# Mutating a nanobody against a DUF6966 protein

An arginine offers a binder both a positive charge and a long aliphatic stem, while a tryptophan offers a broad ring that must be covered closely to exclude water. The site considered here, on a DUF6966 domain-containing protein from Mycobacterium avium complex, mixes both kinds of residue on a helical surface beside glycine-rich loops. The problem is to satisfy its charges and cover its rings together. All structures and binding effects described here are computed, and none is measured.

The target sequence is: MKDDAQMCTAESGNGNANTDNDLEVPADLLGVLDELIDKLPTFDTGTGCQRWVTWLARSRQRIARGDPHGIDELLSAYGGMGSFNDLELNDDLDRLRSRARQIARRTKRELDARDHE

The starting binder is a 124-residue nanobody: QVQLVESGGGLVQAGDSLTLSCAASGRTSSLEEMGWFRQHPGKEREFVASIVLFIGITYYADSVKGRFTISRDDVKNMVYLQMNSLKPEDTAVYYCAAAERFSPYPGESKFDYWGQGTQVTVSS

Modelled complex:
């Protein structure tokens, strides 16, 4: 009985199988982003950190609406020098930052697999 | 290709209020941040306030926090600076500025477009 859903999805491959590409909203990612957005301003009141909080909030808003562009936007924060990755955070915030990246990468892989079917 | 036009400047007395307006025209849908800067005679332009257009978050210089409020009207493509409890040290040319890209990266935030400025003079 576990393969009936798979057979239903296999028949949608007529040309534009991945139609609107609505993001299935990853609730775990939204939760991690909410913790970051809530805790980062208390940890670091500097303008640099606050502007990263603004970026995270924009990405969260797009993701919550089911817009897959929000995933790409969030991942662009994880770069080299000067990126969100470069902020010096305590252990708890660093774990949240890493977890957000991990979930976003998983979500991106799932989106890419679905779009190319 | 954005044009910014300020209005609302003038001569007021200390303690008065004044509202500056900035009308944006052209390819305004690409703008992500707008703000106000001011330039005192003989000094560099200094930041006053900004609003991030896609989420509405505002930033203020410490010298104006609590007295000035930046706001926007999305329908009219207008940004306002409400200035309350004006002091003689607020005397400056005020410039509207706009950026095509909000960037959280240090050194990458740039305001690409500037208005011609409007004079605000606060007499004691």
């Amino acid at each position: 009985m576990k393969d009936d859903a798979q057979m239903c999805t296999a028949e949608s491959g007529n040309g534009n199988a991945n139609t609107d590409n609505d993001l299935e909203v990853p609730a775990d990612l939204l939760g991690v982003l909410d913790e970051l957005i809530d805790k980062l301003p208390t940890f670091d009141t500097g303008t640099g950190c606050q502007r990263w909080v603004t970026w995270l909030a924009r990405s969260r808003q797009r993701i919550a609406r089911g817009d897959p562009h929000g995933i790409d936007e969030l991942l662009s924060a994880y770069g080299g020098m000067g990126s969100f990755n470069d902020l010096e955070l305590n252990d708890d915030l660093d774990r949240l930052r890493s977890r957000a990246r991990q979930i976003a990468r998983r979500t991106k892989r799932e989106l890419d697999a679905r779009d190319h079917e | 290709q954005v044009q910014l036009v300020e209005s609302g400047g003038g001569l007021v007395q200390a303690g008065d209020s004044l509202t500056l307006s900035c009308a944006a025209s052209g390819r305004t849908s690409s703008l992500e941040e707008m703000g106000w800067f001011r330039q005192h005679p003989g000094k560099e332009r200094e930041f006053v306030a900004s609003i991030v257009l896609f989420i509405g978050i505002t930033y203020y210089a410490d010298s104006v926090k609590g007295r000035f409020t930046i706001s926007r009207d999305d329908v009219k493509n207008m940004v306002y600076l409400q200035m309350n409890s004006l002091k003689p040290e607020d005397t400056a040319v005020y410039y509207c500025a706009a950026a095509e890209r909000f960037s959280p990266y240090p050194g990458e935030s740039k305001f690409d477009y500037w208005g011609q400025g409007t004079q605000v003079t606060v007499s004691s």

Numbering is sequential along each chain rather than by an antibody scheme. Every mutation is in the binder, and each step is compared with the working design, the best one so far.

## Step 1: E32Q

Binder Glu32, in CDR1, forms a salt bridge with target Arg58. Replacing it with glutamine is expected to reduce affinity sharply, and the mutation is dropped. No reliable bound structure emerges. Since glutamine keeps the size but lacks the charge, the ion pair is probably what matters.

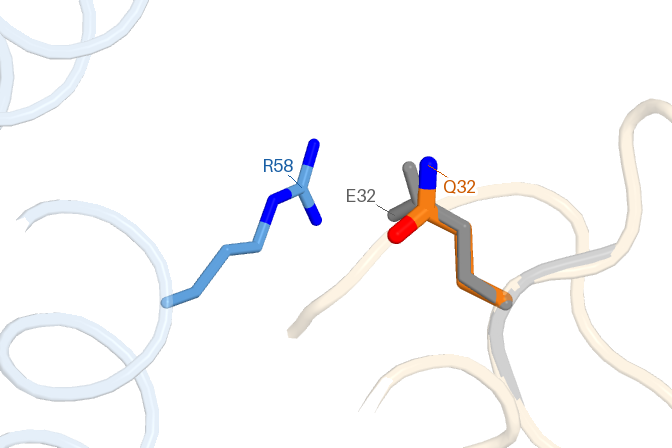
E32Q, laid onto the earlier pose near target Arg58, with the old side chain gray, the new one orange and target residues blue. Dashes in these pictures mark polar contacts in a single prediction; the text follows the consensus of the predictions, so the two can differ.

## Step 2: P104T

Pro104, in CDR3, rests against target Arg51, Trp52 and Trp55, and its backbone hydrogen-bonds to Trp52. Threonine here is expected to reduce affinity greatly, so proline stays. The variant cannot be placed with confidence. Proline likely both stiffens the loop and presents a compact nonpolar ring to the tryptophans.

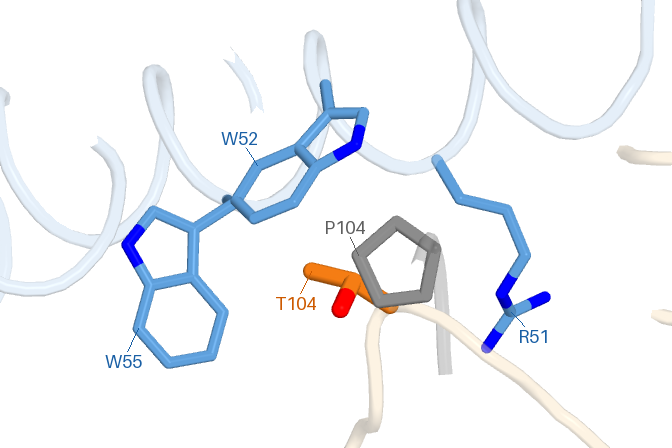
P104T with target Arg51, Trp52 and Trp55.

## Step 3: S103T, P104F and Y105F

Around Pro104, the backbone of binder Ser103 hydrogen-bonds to target Arg51, while Tyr105 lies against target Trp52, Gly82 and Ser83 and hydrogen-bonds to the Ser76 backbone. Changing all three is expected to reduce affinity severely, and the set is discarded. Its binding mode is uncertain. Losing the proline could suffice, given step 2, but the effects are not separated.

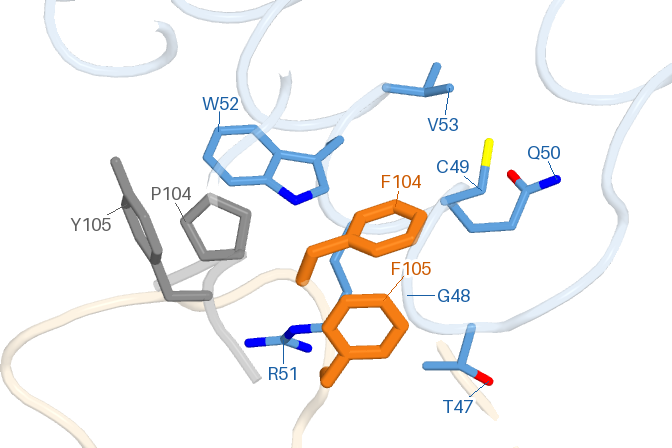
P104F and Y105F, laid onto the earlier pose near target Gln50, Arg51 and Trp52.

## Step 4: Y105E

Glutamate replaces the Tyr105 ring that spans target Trp52, Gly82 and Ser83 and reaches Ser76. The mutation is expected to reduce affinity by a wide margin and is not kept. No dependable complex is predicted. A carboxylate may be costly to strip of water beside an indole and backbone carbonyls.

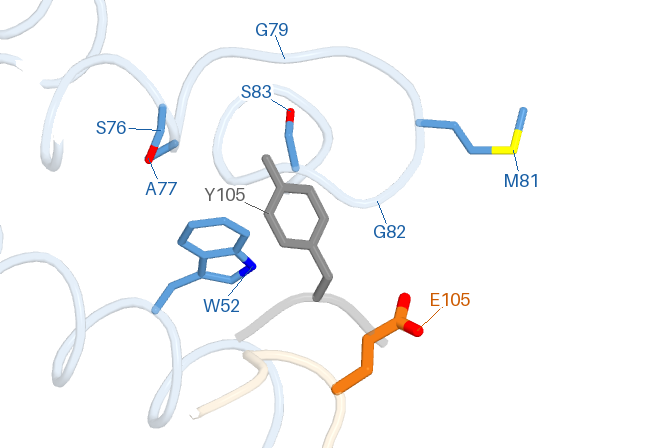
Y105E, laid onto the earlier pose near target Trp52, Ser76, Gly82 and Ser83.

## Step 5: F54S, Y59I and K110E

In CDR2, Phe54 contacts target Thr54 and Arg58, and Tyr59 lies on target Gln50 and Arg51 while hydrogen-bonding to Thr54. Lys110, in CDR3, has no consistent partner. Together the mutations are expected to enhance affinity, and all three enter the working design.

Binder Ser54 only grazes target Gln61, Ile59 retains Gln50 and Arg51, and Glu110 makes no steady contact. Binder Phe47 now meets target Thr47, binder Ile55 reaches target Arg58, and the backbone of binder Tyr60 hydrogen-bonds to target Gln50. In CDR3, Pro104 loses target Arg51, and Tyr105 loses target Gly82 and Ser83. Smaller side chains may let CDR2 and the framework settle closer, though no mutation can be credited individually.

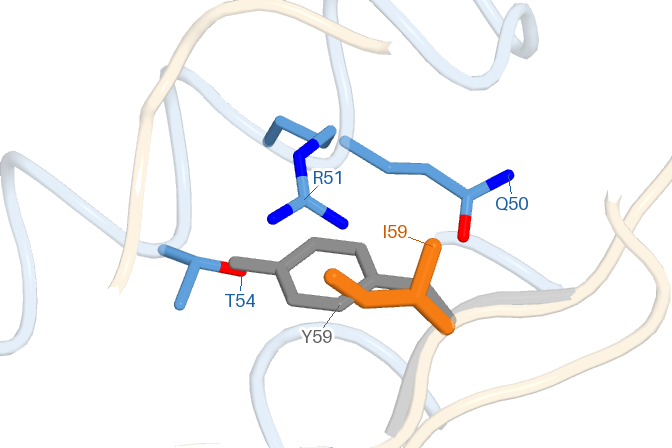
Y59I with target Gln50, Arg51 and Thr54, the old binder laid onto the new pose.

## Step 6: S54R, T58E and F102L

Binder Ser54 and Thr58 lightly brush target Gln61 and Gln50, respectively, whereas Phe102 in CDR3 covers target Arg51, Thr54, Trp55 and Arg58. This combination is expected to reduce affinity and is set aside.

The binder shifts, and Leu102 retains only target Trp55. The new Arg54 and Glu58 make marginal contacts. Binder Ile55 and Ile57 find new partners, but Glu32 loses its salt bridge and Val52 leaves target Thr54. Either the missing aromatic ring or the added charges could explain the movement.

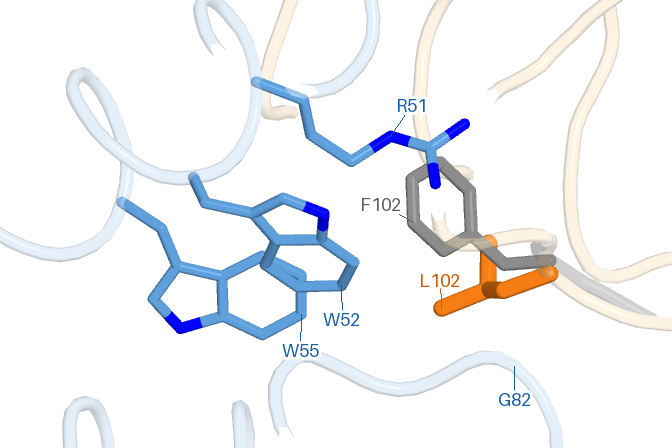
F102L with target Arg51, Trp52 and Trp55, the old binder laid onto the new pose.

## Step 7: G56V, F102H and P104H

Gly56, in CDR2, has no lasting target contact, while Phe102 and Pro104 share target Trp55 and Pro104 also meets Trp52. These mutations are expected to reduce affinity drastically, and none is retained. The complex is poorly defined. Polar imidazoles may suit the tryptophans badly, and valine may strain a backbone shaped around glycine.

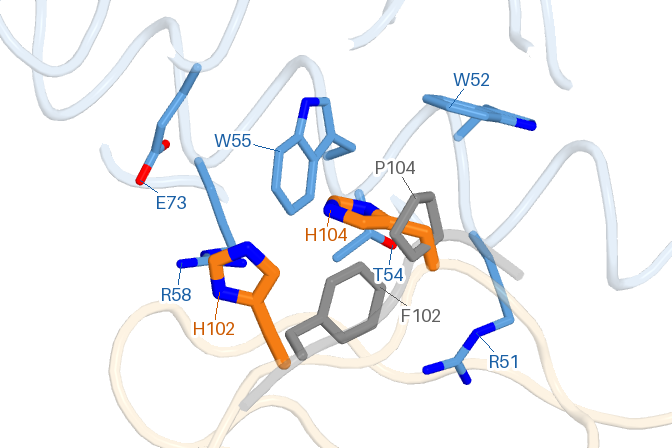
F102H and P104H, laid onto the earlier pose near target Arg51, Trp52, Thr54, Trp55 and Arg58.

## Step 8: I57L, P104Q and Y105F

Binder Ile57, in CDR2, touches target Thr54. Pro104 sits on target Trp52 and Trp55, and Tyr105 on Trp52. The variant is expected to reduce affinity, leaving the working design unchanged.

Leu57 and Gln104 keep their predecessors' partners and Ile59 gains target Thr47, but Phe105 leaves Trp52 and only skims Arg51 and Gly82. The loop may be less well held without proline, even where contacts survive.

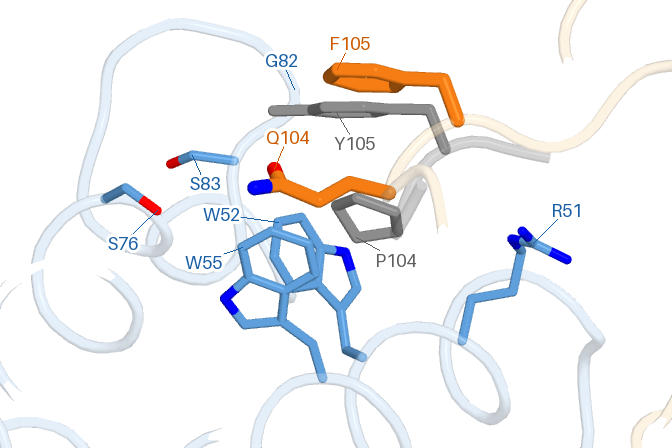
P104Q and Y105F with target Arg51, Trp52, Trp55 and Gly82.

## Step 9: S54K

Lysine replaces binder Ser54, which is at the edge of contact with target Gln61. Affinity is expected to stay about the same, and serine remains. Lys54 finds no stable partner, and binder Ile55 loses target Arg58. The position probably faces mostly solvent in this pose.

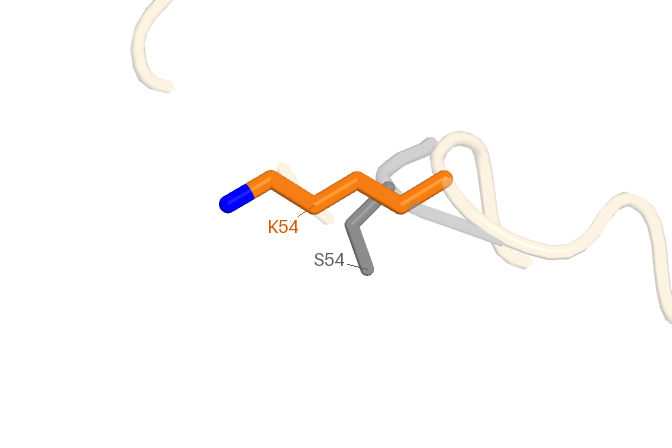
S54K, with no target residue close enough to be drawn.

## Step 10: I57Y

Binder Ile57, resting on target Thr54, becomes tyrosine. This is expected to enhance affinity, and it joins the working design.

Tyr57 covers both Thr54 and Ala57 of the target. Binder Ile59 gains target Thr47, although Phe102 gives up target Arg58. The small threonine and alanine side chains likely leave a shallow surface that a flat ring covers better than isoleucine does.

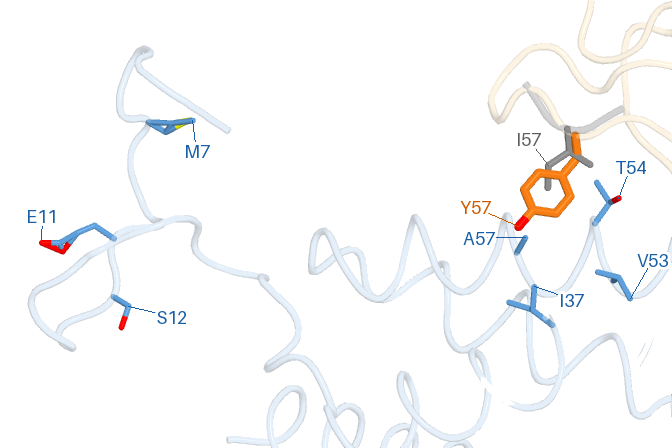
I57Y with target Ile37, Val53, Thr54 and Ala57.

## Step 11: Y105N

Binder Tyr105, at this point packed only against target Trp52, becomes asparagine. Little change in affinity is expected, and tyrosine is kept.

Asn105 makes glancing contact with target Arg51 and Gly82, while binder Ile55 gains target Thr54 and Pro106 gains Arg51. These gains may offset the lost ring. A neutral amide is tolerated here, whereas glutamate fared badly in the starting design.

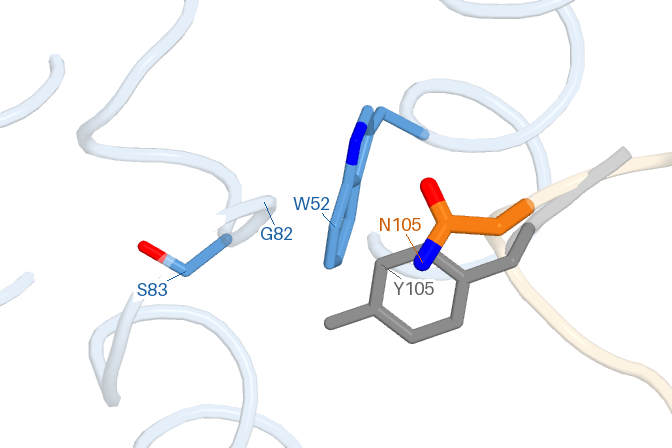
Y105N with target Trp52, Gly82 and Ser83.

## Step 12: I59Q, P104D and P106W

Binder Ile59 lies across target Thr47, Gln50 and Arg51, Pro104 is against the two tryptophans, and Pro106 just reaches Arg51. A large reduction in affinity is expected, so the set is abandoned. No credible pose is found. Removing two prolines may loosen CDR3, while polar groups at 59 and 104 replace nonpolar packing, and any of these could be responsible.

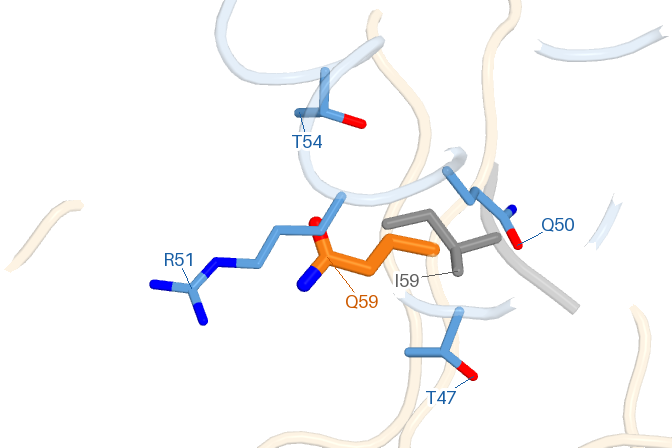
I59Q with target Thr47, Gln50, Arg51 and Thr54.

## Step 13: A99S and S109L

Neither Ala99 nor Ser109, both in CDR3, contacts the target steadily in the working design. The pair is expected to enhance affinity and is carried forward.

Ser99 still has no partner, and Leu109 only brushes target Arg51. However, Pro104 regains Arg51, and Tyr105 again packs against target Gly82 and hydrogen-bonds to the Ser76 backbone. The benefit may be indirect, through the shape of the loop, and cannot be assigned to either mutation alone.

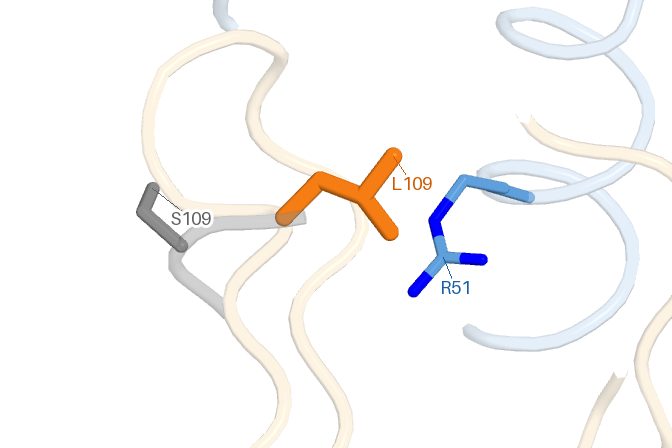
S109L with target Arg51, the old binder laid onto the new pose.

## Step 14: S103L and Y105F

Binder Ser103 bonds through its backbone to target Arg51. Tyr105 now engages target Trp52, Gly82, Ser83 and the Ser76 backbone. The two mutations are expected to reduce affinity and are not adopted.

Leu103 preserves the backbone bond. Phe105 keeps Trp52 and Gly82 but loses Ser83 and, lacking a hydroxyl, the bond to Ser76. Binder Pro104 and Pro106 slip from target Arg51 and Gly82, respectively. The hydroxyl may help seat the loop, although the bulkier leucine could also disturb it.

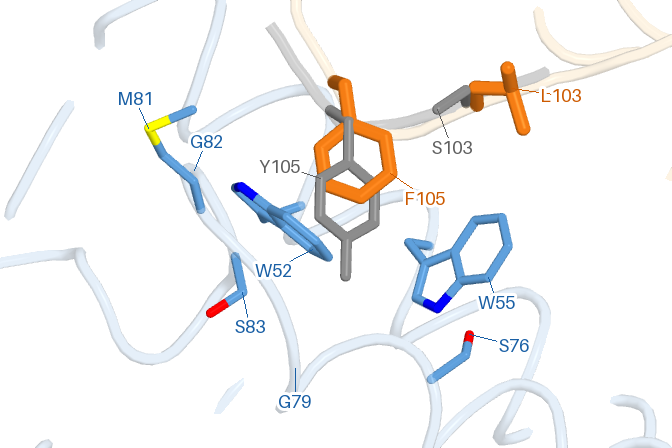
Y105F and S103L with target Trp52, Trp55, Ser76, Gly82 and Ser83.

## Step 15: E32D and Y105S

This step shortens both Glu32, the partner of target Arg58, and Tyr105, which reaches from target Trp52 to Ser76 and the Gly82 loop. It is expected to reduce affinity, so both residues stay as they were.

Asp32 maintains the salt bridge, but Ser105 hardly contacts Trp52 or Gly82, and binder Pro106 loses Gly82. The contacts point toward position 105, though a cost from aspartate is not excluded.

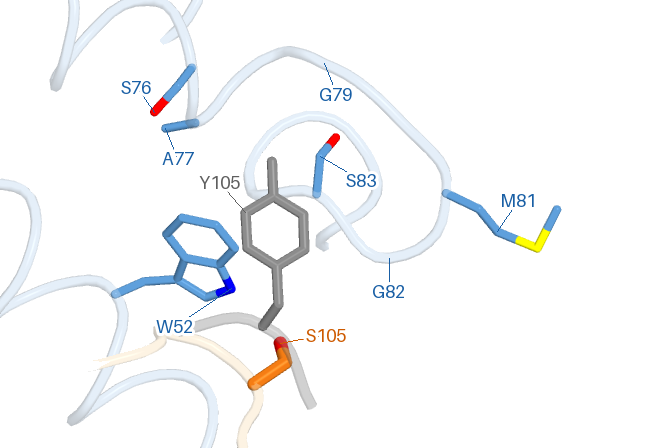
Y105S with target Trp52, Ser76, Gly82 and Ser83.

## Step 16: I59Y

Binder Ile59, against target Thr47, Gln50 and Arg51, reverts to the starting tyrosine. The reversion is expected to reduce affinity steeply, and isoleucine is retained.

The variant has no trustworthy pose. Tyrosine fitted the starting design, so its cost appears to depend on context. Perhaps the resettled CDR2 no longer has room for it.

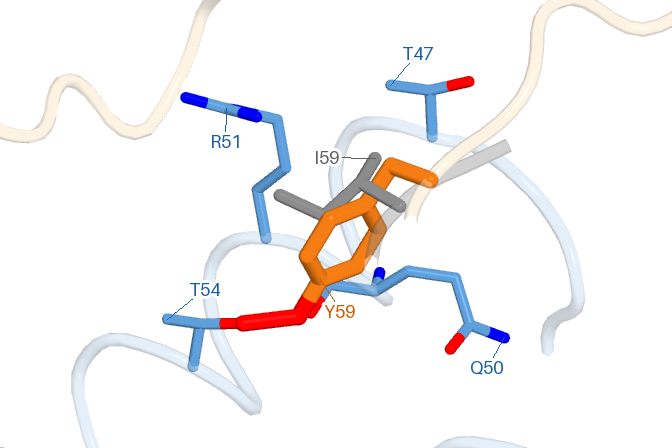
I59Y with target Thr47, Gln50, Arg51 and Thr54.

## The resulting design

The best design is that of step 13, carrying F54S, I57Y, Y59I, A99S, S109L and K110E. Its interface is confidently modelled, and it is expected to have much higher affinity than the starting nanobody.

Its sequence is: QVQLVESGGGLVQAGDSLTLSCAASGRTSSLEEMGWFRQHPGKEREFVASIVLSIGYTIYADSVKGRFTISRDDVKNMVYLQMNSLKPEDTAVYYCAASERFSPYPGELEFDYWGQGTQVTVSS

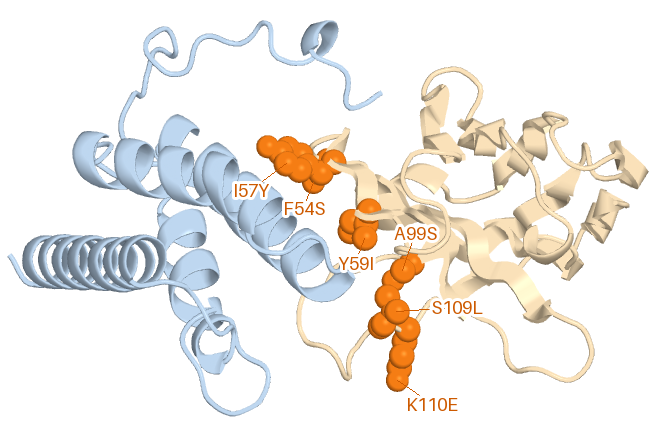
The whole final complex, with the target pale blue, the binder pale orange and side chains that differ from the start as orange spheres.

## What the target wants from a binder

The predictions favor acidic partners for both target arginines: binder Glu32 for Arg58 and Glu33 for Arg51, although only the first is tested by mutation. Around target Trp52 and Trp55, they favor the nonpolar rings of binder Phe102 and Pro104, with the Ser103 backbone bonded to Arg51. Tyrosine suits binder position 105 when it can reach target Ser76 and the Gly82 loop, while asparagine does about as well when it cannot.

In CDR2, the predictions favor an aromatic ring at 57, over target Thr54 and Ala57, and, in this background, isoleucine at 59, against target Thr47, Gln50 and Arg51. Binder Val52, Ile55 and the framework residues Phe47, Tyr60 and Lys65 extend the interface. Binder position 54 accepts serine or lysine, and Ser99 with Leu109 is favored as a pair.

The changes to avoid, on these predictions, are neutralizing Glu32, replacing Pro104, putting an acid at 105 and restoring tyrosine at 59 once the surrounding residues have changed.